A designed antibody Fv against a Burkholderiales helix-turn-helix protein

The surface that the binder covers on this helix-turn-helix protein from Burkholderiales consists of a short helix, the loops on either side of it and the edges of neighbouring helices. It presents acidic, amide and hydrophobic side chains.

Target sequence: MVDNAGARQKIGKRLGQRIAEQRKALGWTQDQLAEQVGVDTETVSRFERGVAVPSVLTLDKLANVLNTSVSSLLSEASPSPSDQALRISAWLDRLPSEDGVFVVAQIKALCDHLHQQRGNAPLKSKAKGKSSPK

Starting design: VH: EVKLQQSGAELARPGTSVKLSCKASGYTSNYGPMQWIKQRPGQGLEWIGAVNPATGYTRFSQKFKGKATLTADKSSSTAYMQLSSLSSEDSAVYFCARDPFGIRTQLANALVYWGQGTSVTVSA VL: DIVMTQSQKFMSTSIGDRVSITCKASQNIRSYLAWYQQKPGQSPKLLIYSASTRHTGVPDRFIGSESGTDFTLTISNMQSEDLADYFCQQISSSPRAFGAGTKLELK

Co-folded model of the target and the binder:
């Protein structure tokens, strides 16, 4: 029989870790995130440590402020390719279109190189001209 | 484009109150805080406080607790600051300002958008 | 509360000079510092954030740097349009205090 208090603690800690990761990716302090969300700094600290769990409304606000989704915040704290792609997209949004294309080409070249080192054929993809999502 | 439009100049007598407004436009659904700054003539900038327009949550510099009241009306995208018990020390230009919204960089709450300022003059 | 100190209220300078404006934080704020420029009758304008990163459209001659709790805004090759008031602000935690400002004047 699963202990509900233990399940809540586990979910809260994963969510807190995801919140902290997204905040740090923006280069924000806990106080800066708290100001954007409209809560006390200690409340953000409690969320990130898993001591408190945000309400559904607060979680939606956190996702919006952190430029992510509620589903992404609730996911496992592991670097899935889709989560990594979202981070890269955020980085590219600050670049001119030409520089973004260059960066994407370098990522592909690295992927192909590493595949070749493992004896795998490199993947050929035509990832050209994609603008930053809105 | 993001604009912060502030209300017009105020003339007031000591002991009265004034209510200043700051209307934001060009934001999508951003509920980030509106910050308020005081500047007396020939003097520096003083941070008064901030209001989150989505939640009404406020923060204040200690000096302005009891002096300033910050509110927001989400439906009109307008933040308000009421100054109470006016004295000559409250004669200043008051700015609203806001950190960037929609920019996903390391801008860390820097104040990019500023209103034009509202002059408050308190005289007998 | 964090206090930001700009010890020089006025600085006299000449066109073409290198000018350095200093700001000291009362405690460690890491790189959470912004610099603003304000000309008479205008609202402040963001120049530098994260202590050293220029905001979009700010000329390369504006250089932000830090050492511990000491922060410096340097203007290399000062131009006439750079005559203004300059303010630092800590953006680490509320209250988000400003320095008292430094006014650049011609000699």
């Amino acid at each position: 029989m699963v202990d509900n208090a233990g399940a809540r603690q586990k979910i809260g800690k994963r969510l807190g870790q995801r919140i902290a990761e997204q905040r740090k990716a923006l280069g924000w302090t806990q106080d800066q995130l708290a100001e954007q969300v409209g809560v006390d700094t200690e409340t953000v600290s409690r969320f990130e440590r898993g001591v408190a769990v945000p309400s559904v409304l607060t979680l939606d606000k956190l996702a919006n402020v952190l430029n992510t989704s509620v589903s992404s915040l609730l996911s496992e704290a592991s670097p899935s390719p889709s989560d990594q792609a979202l981070r890269i997209s955020a980085w590219l949004d600050r670049l001119p279109s030409e520089d973004g294309v260059f960066v994407v080409a370098q990522i592909k070249a690295l992927c192909d190189h590493l595949h070749q080192q493992r004896g795998n054929a490199p993947l050929k993809s035509k990832a050209k001209g994609k603008s930053s999502p809105k | 484009e993001v604009k912060l439009q502030q209300s017009g100049a105020e003339l007031a007598r000591p002991g009265t109150s004034v209510k200043l407004s700051c209307k934001a436009s060009g934001y999508t659904s951003n509920y980030g805080p509106m910050q308020w700054i005081k500047q007396r003539p020939g003097q520096g900038l003083e941070w008064i406080g901030a209001v989150n327009p989505a939640t009404g949550y406020t923060r204040f510099s200690q000096k302005f607790k009891g002096k300033a009241t910050l509110t927001a009306d989400k439906s009109s995208s307008t933040a308000y600051m009421q100054l109470s018990s006016l004295s000559s020390e409250d004669s200043a230009v008051y700015f609203c300002a806001r950190d960037p919204f929609g920019i996903r960089t390391q801008l860390a709450n820097a104040l990019v958008y500023w209103g034009q300022g509202t002059s408050v003059t308190v005289s007998a | 509360d964090i206090v930001m100190t700009q010890s020089q209220k006025f600085m006299s300078t000449s066109i073409g000079d290198r000018v350095s404006i200093t700001c000291k934080a009362s405690q460690n704020i890491r790189s959470y510092l912004a610099w603003y420029q304000q000309k008479p009758g205008q609202s402040p304008k963001l120049l530098i954030y994260s202590a050293s990163t220029r905001h979009t459209g700010v000329p390369d001659r504006f250089i932000g740097s830090e050492s511990g709790t000491d922060f410096t805004l340097t203007i290399s090759n000062m131009q006439s349009e750079d005559l203004a008031d300059y303010f630092c602000q800590q953006i680490s935690s509320s209250p988000r205090a400003f320095g008292a400002g430094t006014k650049l004047e011609l000699k």

Every structure and effect described here comes from computational prediction, and none has been confirmed by experiment. HC and LC denote the binder's heavy and light variable domains, numbered sequentially along each chain rather than by an antibody scheme. Each mutant is built on the running best and compared with it. The starting design has no reliably modelled position on the target.

(1) The first edit is HC Tyr57Ala, in CDR-H2, where no contacts can be assigned to the tyrosine. The mutant is expected to be a weaker binder and is set aside. Its placement is also uncertain, so the contacts offer no explanation.

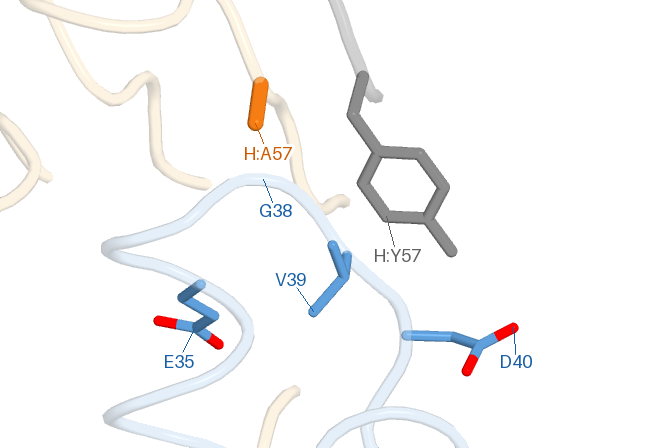
HC Tyr57Ala with target Glu35, Gly38, Val39 and Asp40; in the close-ups the old side chain is gray, the new one orange and target residues blue. Throughout, dashed lines are the polar contacts of just the one model drawn; a bond that most other predictions lack is treated as absent in the text.

(2) HC Thr105Trp + LC Ser94Arg enlarges side chains in CDR-H3 and CDR-L3, again at positions without assignable contacts. The calculation disfavors the pair, and the starting design remains the running best. No dependable binding mode emerges, and the two edits cannot be judged separately.

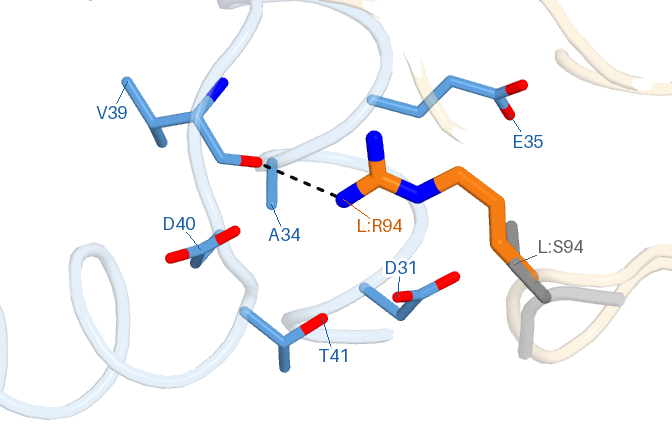
LC Ser94Arg with target Asp31, Ala34, Glu35 and Thr41.

(3) HC Ala108Val + LC Tyr32Phe alters CDR-H3 and CDR-L1, where the partners of the old residues are likewise unknown. Computed binding goes up, and the mutant becomes the running best. The complex now takes a definite arrangement: HC Val108 lies against target Trp28, Gln32 and Gln36, and LC Phe32 against target Thr29 and Gln32. Both edits make the binder more hydrophobic, which may help it cover the tryptophan and the adjoining helix, although neither is tested alone.

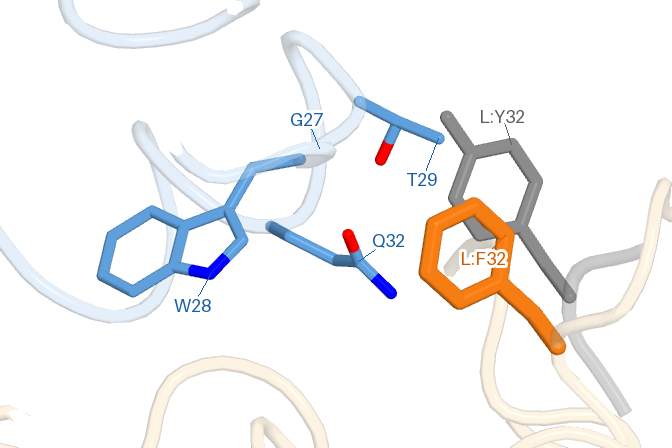
LC Tyr32Phe with target Gly27, Trp28, Thr29 and Gln32.

(4) Next comes HC Gly32Glu + HC Thr105Asn. The glycine, in CDR-H1, grazes target Gln36, while the threonine rests on target Leu26 and Trp28 and makes a backbone hydrogen bond to the latter. The pair is predicted to be severely damaging and is dropped. The Fv no longer has a settled position. Glutamate may bring unwelcome bulk and charge to an acidic helix, or asparagine may suit the hydrophobic patch less well than threonine.

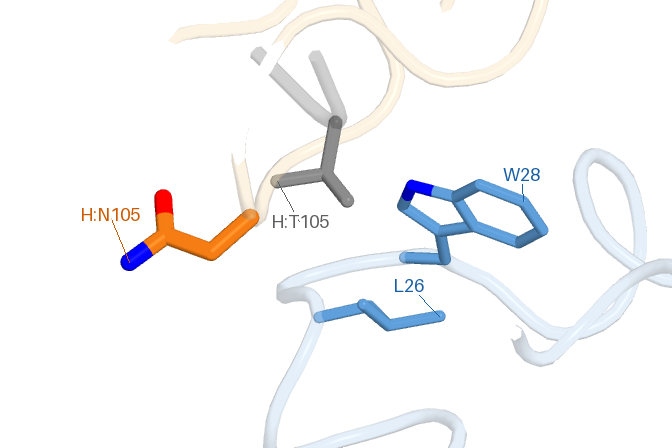
HC Thr105Asn, overlaid on the earlier design's pose, with target Leu26 and Trp28.

(5) HC Asn109Ser shortens a CDR-H3 residue that hydrogen-bonds to target Glu35. This single edit is predicted to be advantageous and is carried forward. Serine keeps the hydrogen bond, so no new contact accounts for the gain. The smaller side chain may simply fit more easily against the helix.

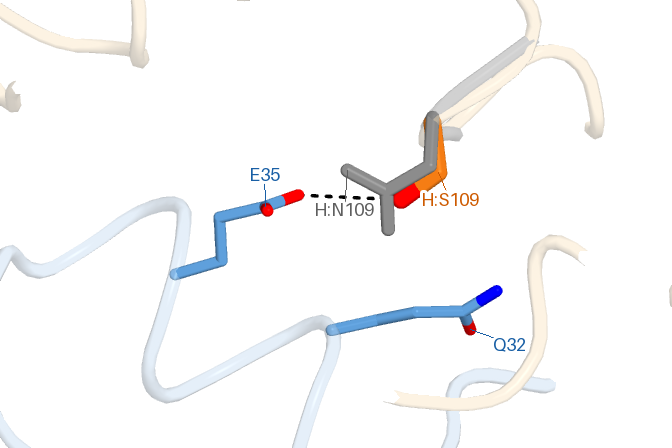
HC Asn109Ser, with the old binder overlaid on the new pose, beside target Gln32 and Glu35.

(6) In HC Tyr57Phe + HC Ala110Gln + LC Ser92His, the tyrosine covers target Gly38, Val39 and Asp40, the alanine has no persistent partner, and the serine makes a backbone hydrogen bond to target Thr29. The mutant is expected to be a stronger binder and replaces the running best. HC Phe57 covers the same loop, HC Gln110 makes no lasting contact, and LC His92 adds packing on Thr29 to the backbone bond. Elsewhere, HC Gln106 gains contact with target Leu26 and a backbone hydrogen bond to Trp28, and HC Ser109 trades target Glu35 for Gln32. A reseating of CDR-H3 may contribute, but no one edit can be credited.

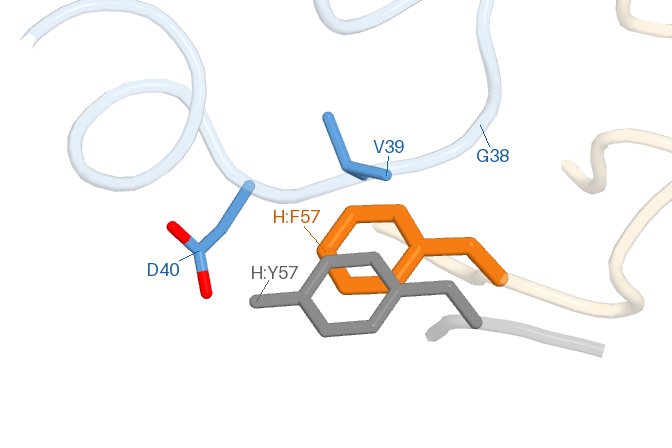
HC Tyr57Phe with target Gly38, Val39 and Asp40.

(7) LC Ile91Leu + LC His92Gln changes adjacent CDR-L3 residues. They make backbone hydrogen bonds to target Gln32 and Thr29, respectively, and the histidine also leans on Thr29. The edits are predicted to destabilize the complex greatly and are not kept. The model cannot place this mutant with confidence. Backbone bonds depend on loop shape, which even a move from β-branched isoleucine to leucine could disturb, though the glutamine may equally be responsible.

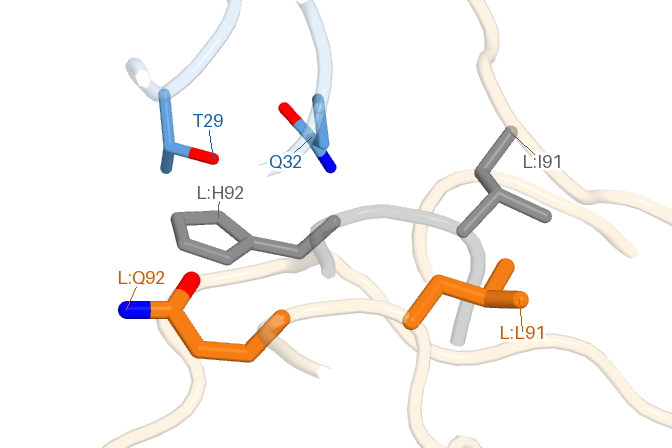
LC Ile91Leu + LC His92Gln with target Thr29 and Gln32.

(8) The edits here are HC Arg59Ile + LC Phe32Tyr + LC Ser93Ala. The CDR-H2 arginine forms a salt bridge with target Asp31, lies along Glu35 and hydrogen-bonds to Thr41. The phenylalanine touches target Thr29 and Gln32, and the serine touches Asp31. Computed binding goes down sharply, leaving mutant 6 as the running best. No reliable arrangement remains. Losing a positive charge opposite acidic residues is a plausible cause, but restoring the starting tyrosine or removing the serine hydroxyl could also cost something.

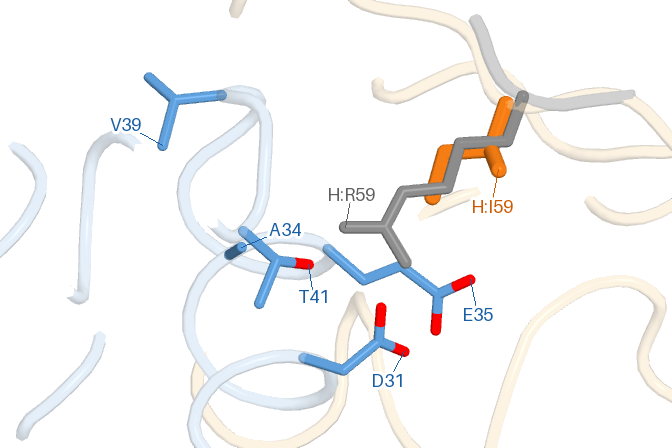
HC Arg59Ile, overlaid on the earlier design's pose, with target Asp31, Glu35 and Thr41.

(9) HC Pro53Leu + HC Gly102Pro + HC Gln106Lys + LC His92Gly spans CDR-H2, CDR-H3 and CDR-L3. The old proline and glycine have no stable target contacts. The glutamine touches target Leu26 and bonds through the backbone to Trp28, and the histidine has both packing and a backbone bond with Thr29. The calculation favors this mutant, which becomes the running best. HC Lys106 preserves the glutamine's contacts, and LC Gly92 keeps the backbone bond without the packing, suggesting that a side chain is dispensable there. HC Leu53 and Pro102 gain no steady partners. The contacts do not explain the improvement, though proline might stiffen CDR-H3 in a useful shape.

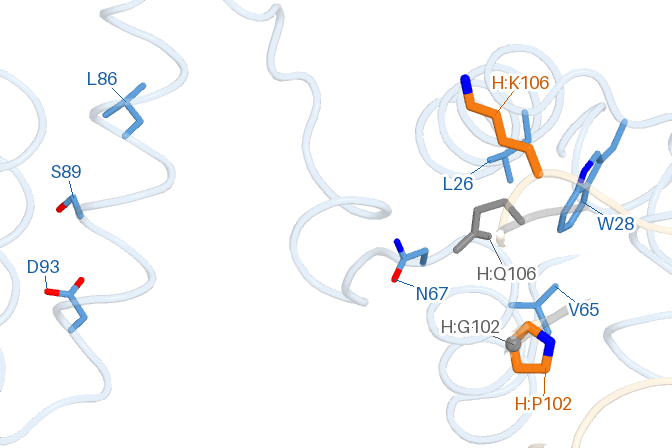
HC Gln106Lys + HC Gly102Pro with target residues including Leu26, Trp28, Val65 and Asn67.

(10) HC Lys106Val + HC Val108Gln + LC Ser94Arg + LC Arg96Gly alters both CDR3 loops. The lysine engages target Leu26 and Trp28, and the valine sits on Trp28, Gln32 and Gln36. The serine has a backbone hydrogen bond to target Asp31, and the arginine forms salt bridges with Asp31 and Glu35. The mutant is expected to be a much weaker binder and is discarded. Its position on the target becomes uncertain. Making a hydrophobic contact polar and deleting the bridging arginine are both likely costs, and a new arginine nearby apparently cannot offset the combined changes.

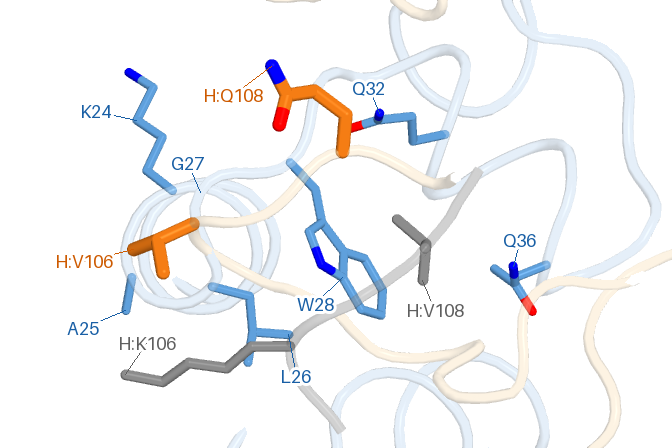
HC Val108Gln + HC Lys106Val, overlaid on the earlier design's pose, with target Leu26, Trp28, Gln32 and Gln36.

(11) The next mutant is HC Tyr31Arg + HC Gln35Asn + HC Ser109Thr + LC Ser93Asn. The CDR-H1 tyrosine brushes target Asn64, and the glutamine hydrogen-bonds to target Glu35. HC Ser109 touches and hydrogen-bonds to target Gln32, while LC Ser93 touches Asp31. The set is predicted to destabilize the complex and is not adopted. HC Arg31, HC Thr109 and LC Asn93 retain the old contacts, but HC Asn35 loses Glu35, probably because it is too short. HC Arg59 also gives up its salt bridge to Glu35 and its bond to the Asp31 backbone, bonding to the target Val39 backbone instead. Poorer pairing of Glu35 may underlie the decline.

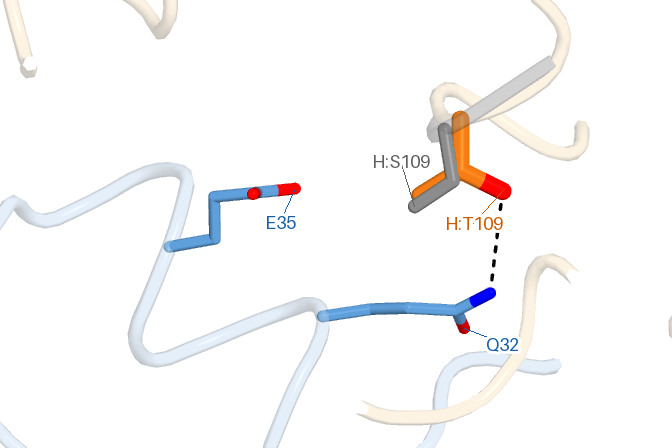
HC Ser109Thr with target Gln32 and Glu35.

(12) HC Phe57Tyr + HC Lys106Pro replaces the ring over target Gly38, Val39 and Asp40 and the lysine that engages target Leu26 and Trp28. The calculation strongly disfavors the pair, so mutant 9 stays the running best. The tyrosine covers the same loop, while the proline keeps the backbone bond to Trp28 but loses Leu26. HC Arg59 shifts as in mutant 11. Tyrosine is compatible with a defined complex in mutants 3 and 5, which points tentatively to the proline, with its short reach and constrained backbone.

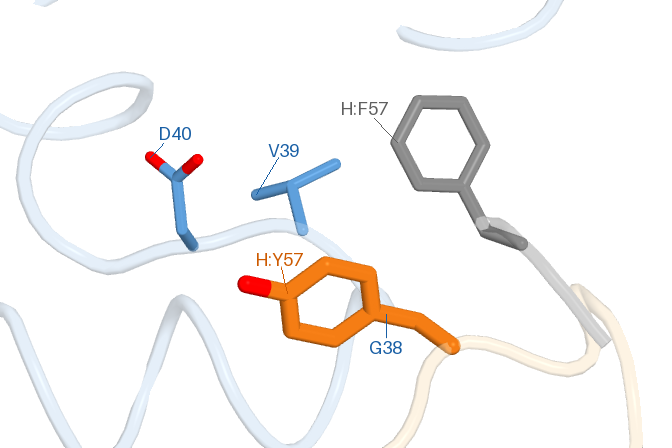
HC Phe57Tyr with target Gly38, Val39 and Asp40.

(13) In HC Thr105Pro + HC Val108Thr + LC Ser94Asp, the threonine by now only skims target Trp28, the valine contacts Trp28, Gln32 and Gln36, and the serine has its backbone bond to Asp31. Computed binding falls steeply, and the edits are abandoned. The model finds no trustworthy placement. Proline may distort CDR-H3, threonine puts a hydroxyl into a hydrophobic contact, and aspartate may repel target Asp31. Their shares cannot be separated.

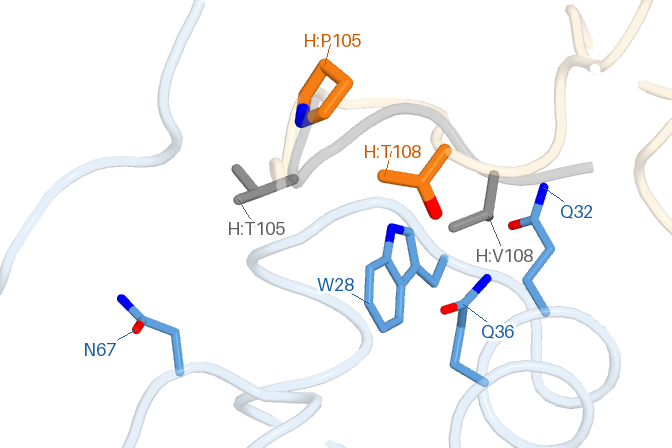
HC Val108Thr + HC Thr105Pro with target Trp28, Gln32, Gln36 and Asn67.

(14) HC Ala54Gly + LC Ser93Glu changes a CDR-H2 alanine with no consistent target contact and a CDR-L3 serine that touches target Asp31. The pair is predicted to stabilize the complex and is kept. HC Gly54 gains no partner, and LC Glu93 still lies against Asp31 despite their like charges. These contacts leave the gain unexplained.

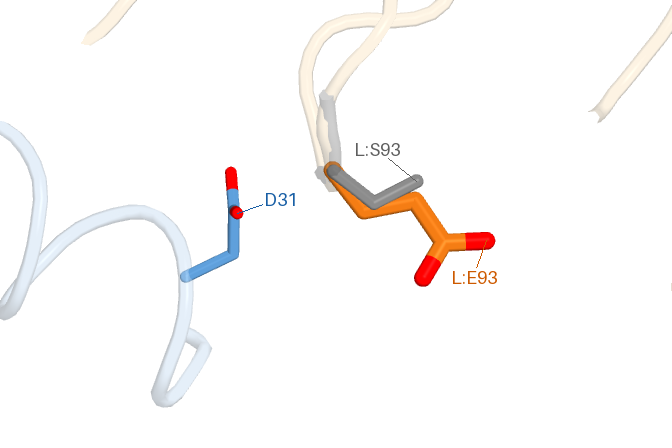
LC Ser93Glu with target Asp31.

Mutant 14 is the overall best. It is expected to be a far stronger binder than the starting design, and its interface is modelled with confidence. It carries HC Pro53Leu + Ala54Gly + Tyr57Phe + Gly102Pro + Gln106Lys + Ala108Val + Asn109Ser + Ala110Gln and LC Tyr32Phe + Ser92Gly + Ser93Glu.

Final design: VH: EVKLQQSGAELARPGTSVKLSCKASGYTSNYGPMQWIKQRPGQGLEWIGAVNLGTGFTRFSQKFKGKATLTADKSSSTAYMQLSSLSSEDSAVYFCARDPFPIRTKLVSQLVYWGQGTSVTVSA VL: DIVMTQSQKFMSTSIGDRVSITCKASQNIRSFLAWYQQKPGQSPKLLIYSASTRHTGVPDRFIGSESGTDFTLTISNMQSEDLADYFCQQIGESPRAFGAGTKLELK

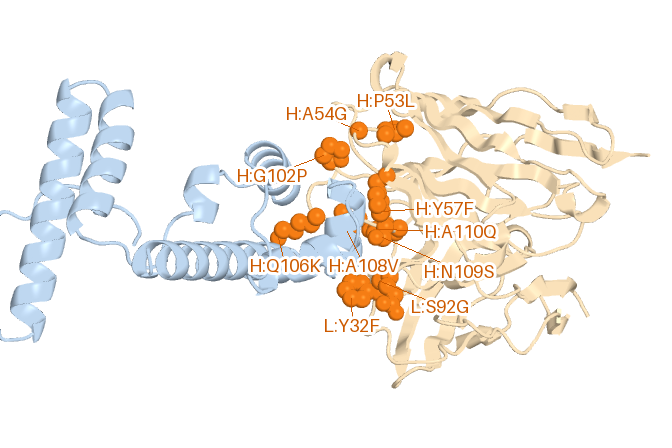
The whole final complex, with the target pale blue, the binder pale orange and side chains that differ from the start as orange spheres.

On this target, the predictions favor positive charge and hydrogen-bond donors opposite Asp31 and Glu35: arginines at HC 59 and LC 96, and the reach of glutamine at HC 35. Around target Trp28, Gln32 and Gln36 they favor hydrophobic cover from HC Phe101, HC Val108 and LC Phe32, with a small serine at HC 109 and a long side chain at HC 106 extending to target Leu26. The target's Gly38 to Asp40 loop takes an aromatic ring at HC 57, supported by hydrogen bonds from HC Asn52 and Thr55 to the target backbone. CDR-L3 needs a shape that preserves backbone bonds from LC 91, 92 and 94 to target Gln32, Thr29 and Asp31.

The predictions argue against removing either arginine, placing polar residues at HC 108 or proline at HC 105 or 106, shortening HC 35 or 57, and adding charge at LC 94. Most of these changes appear only in combination, so the individual cautions remain inferences.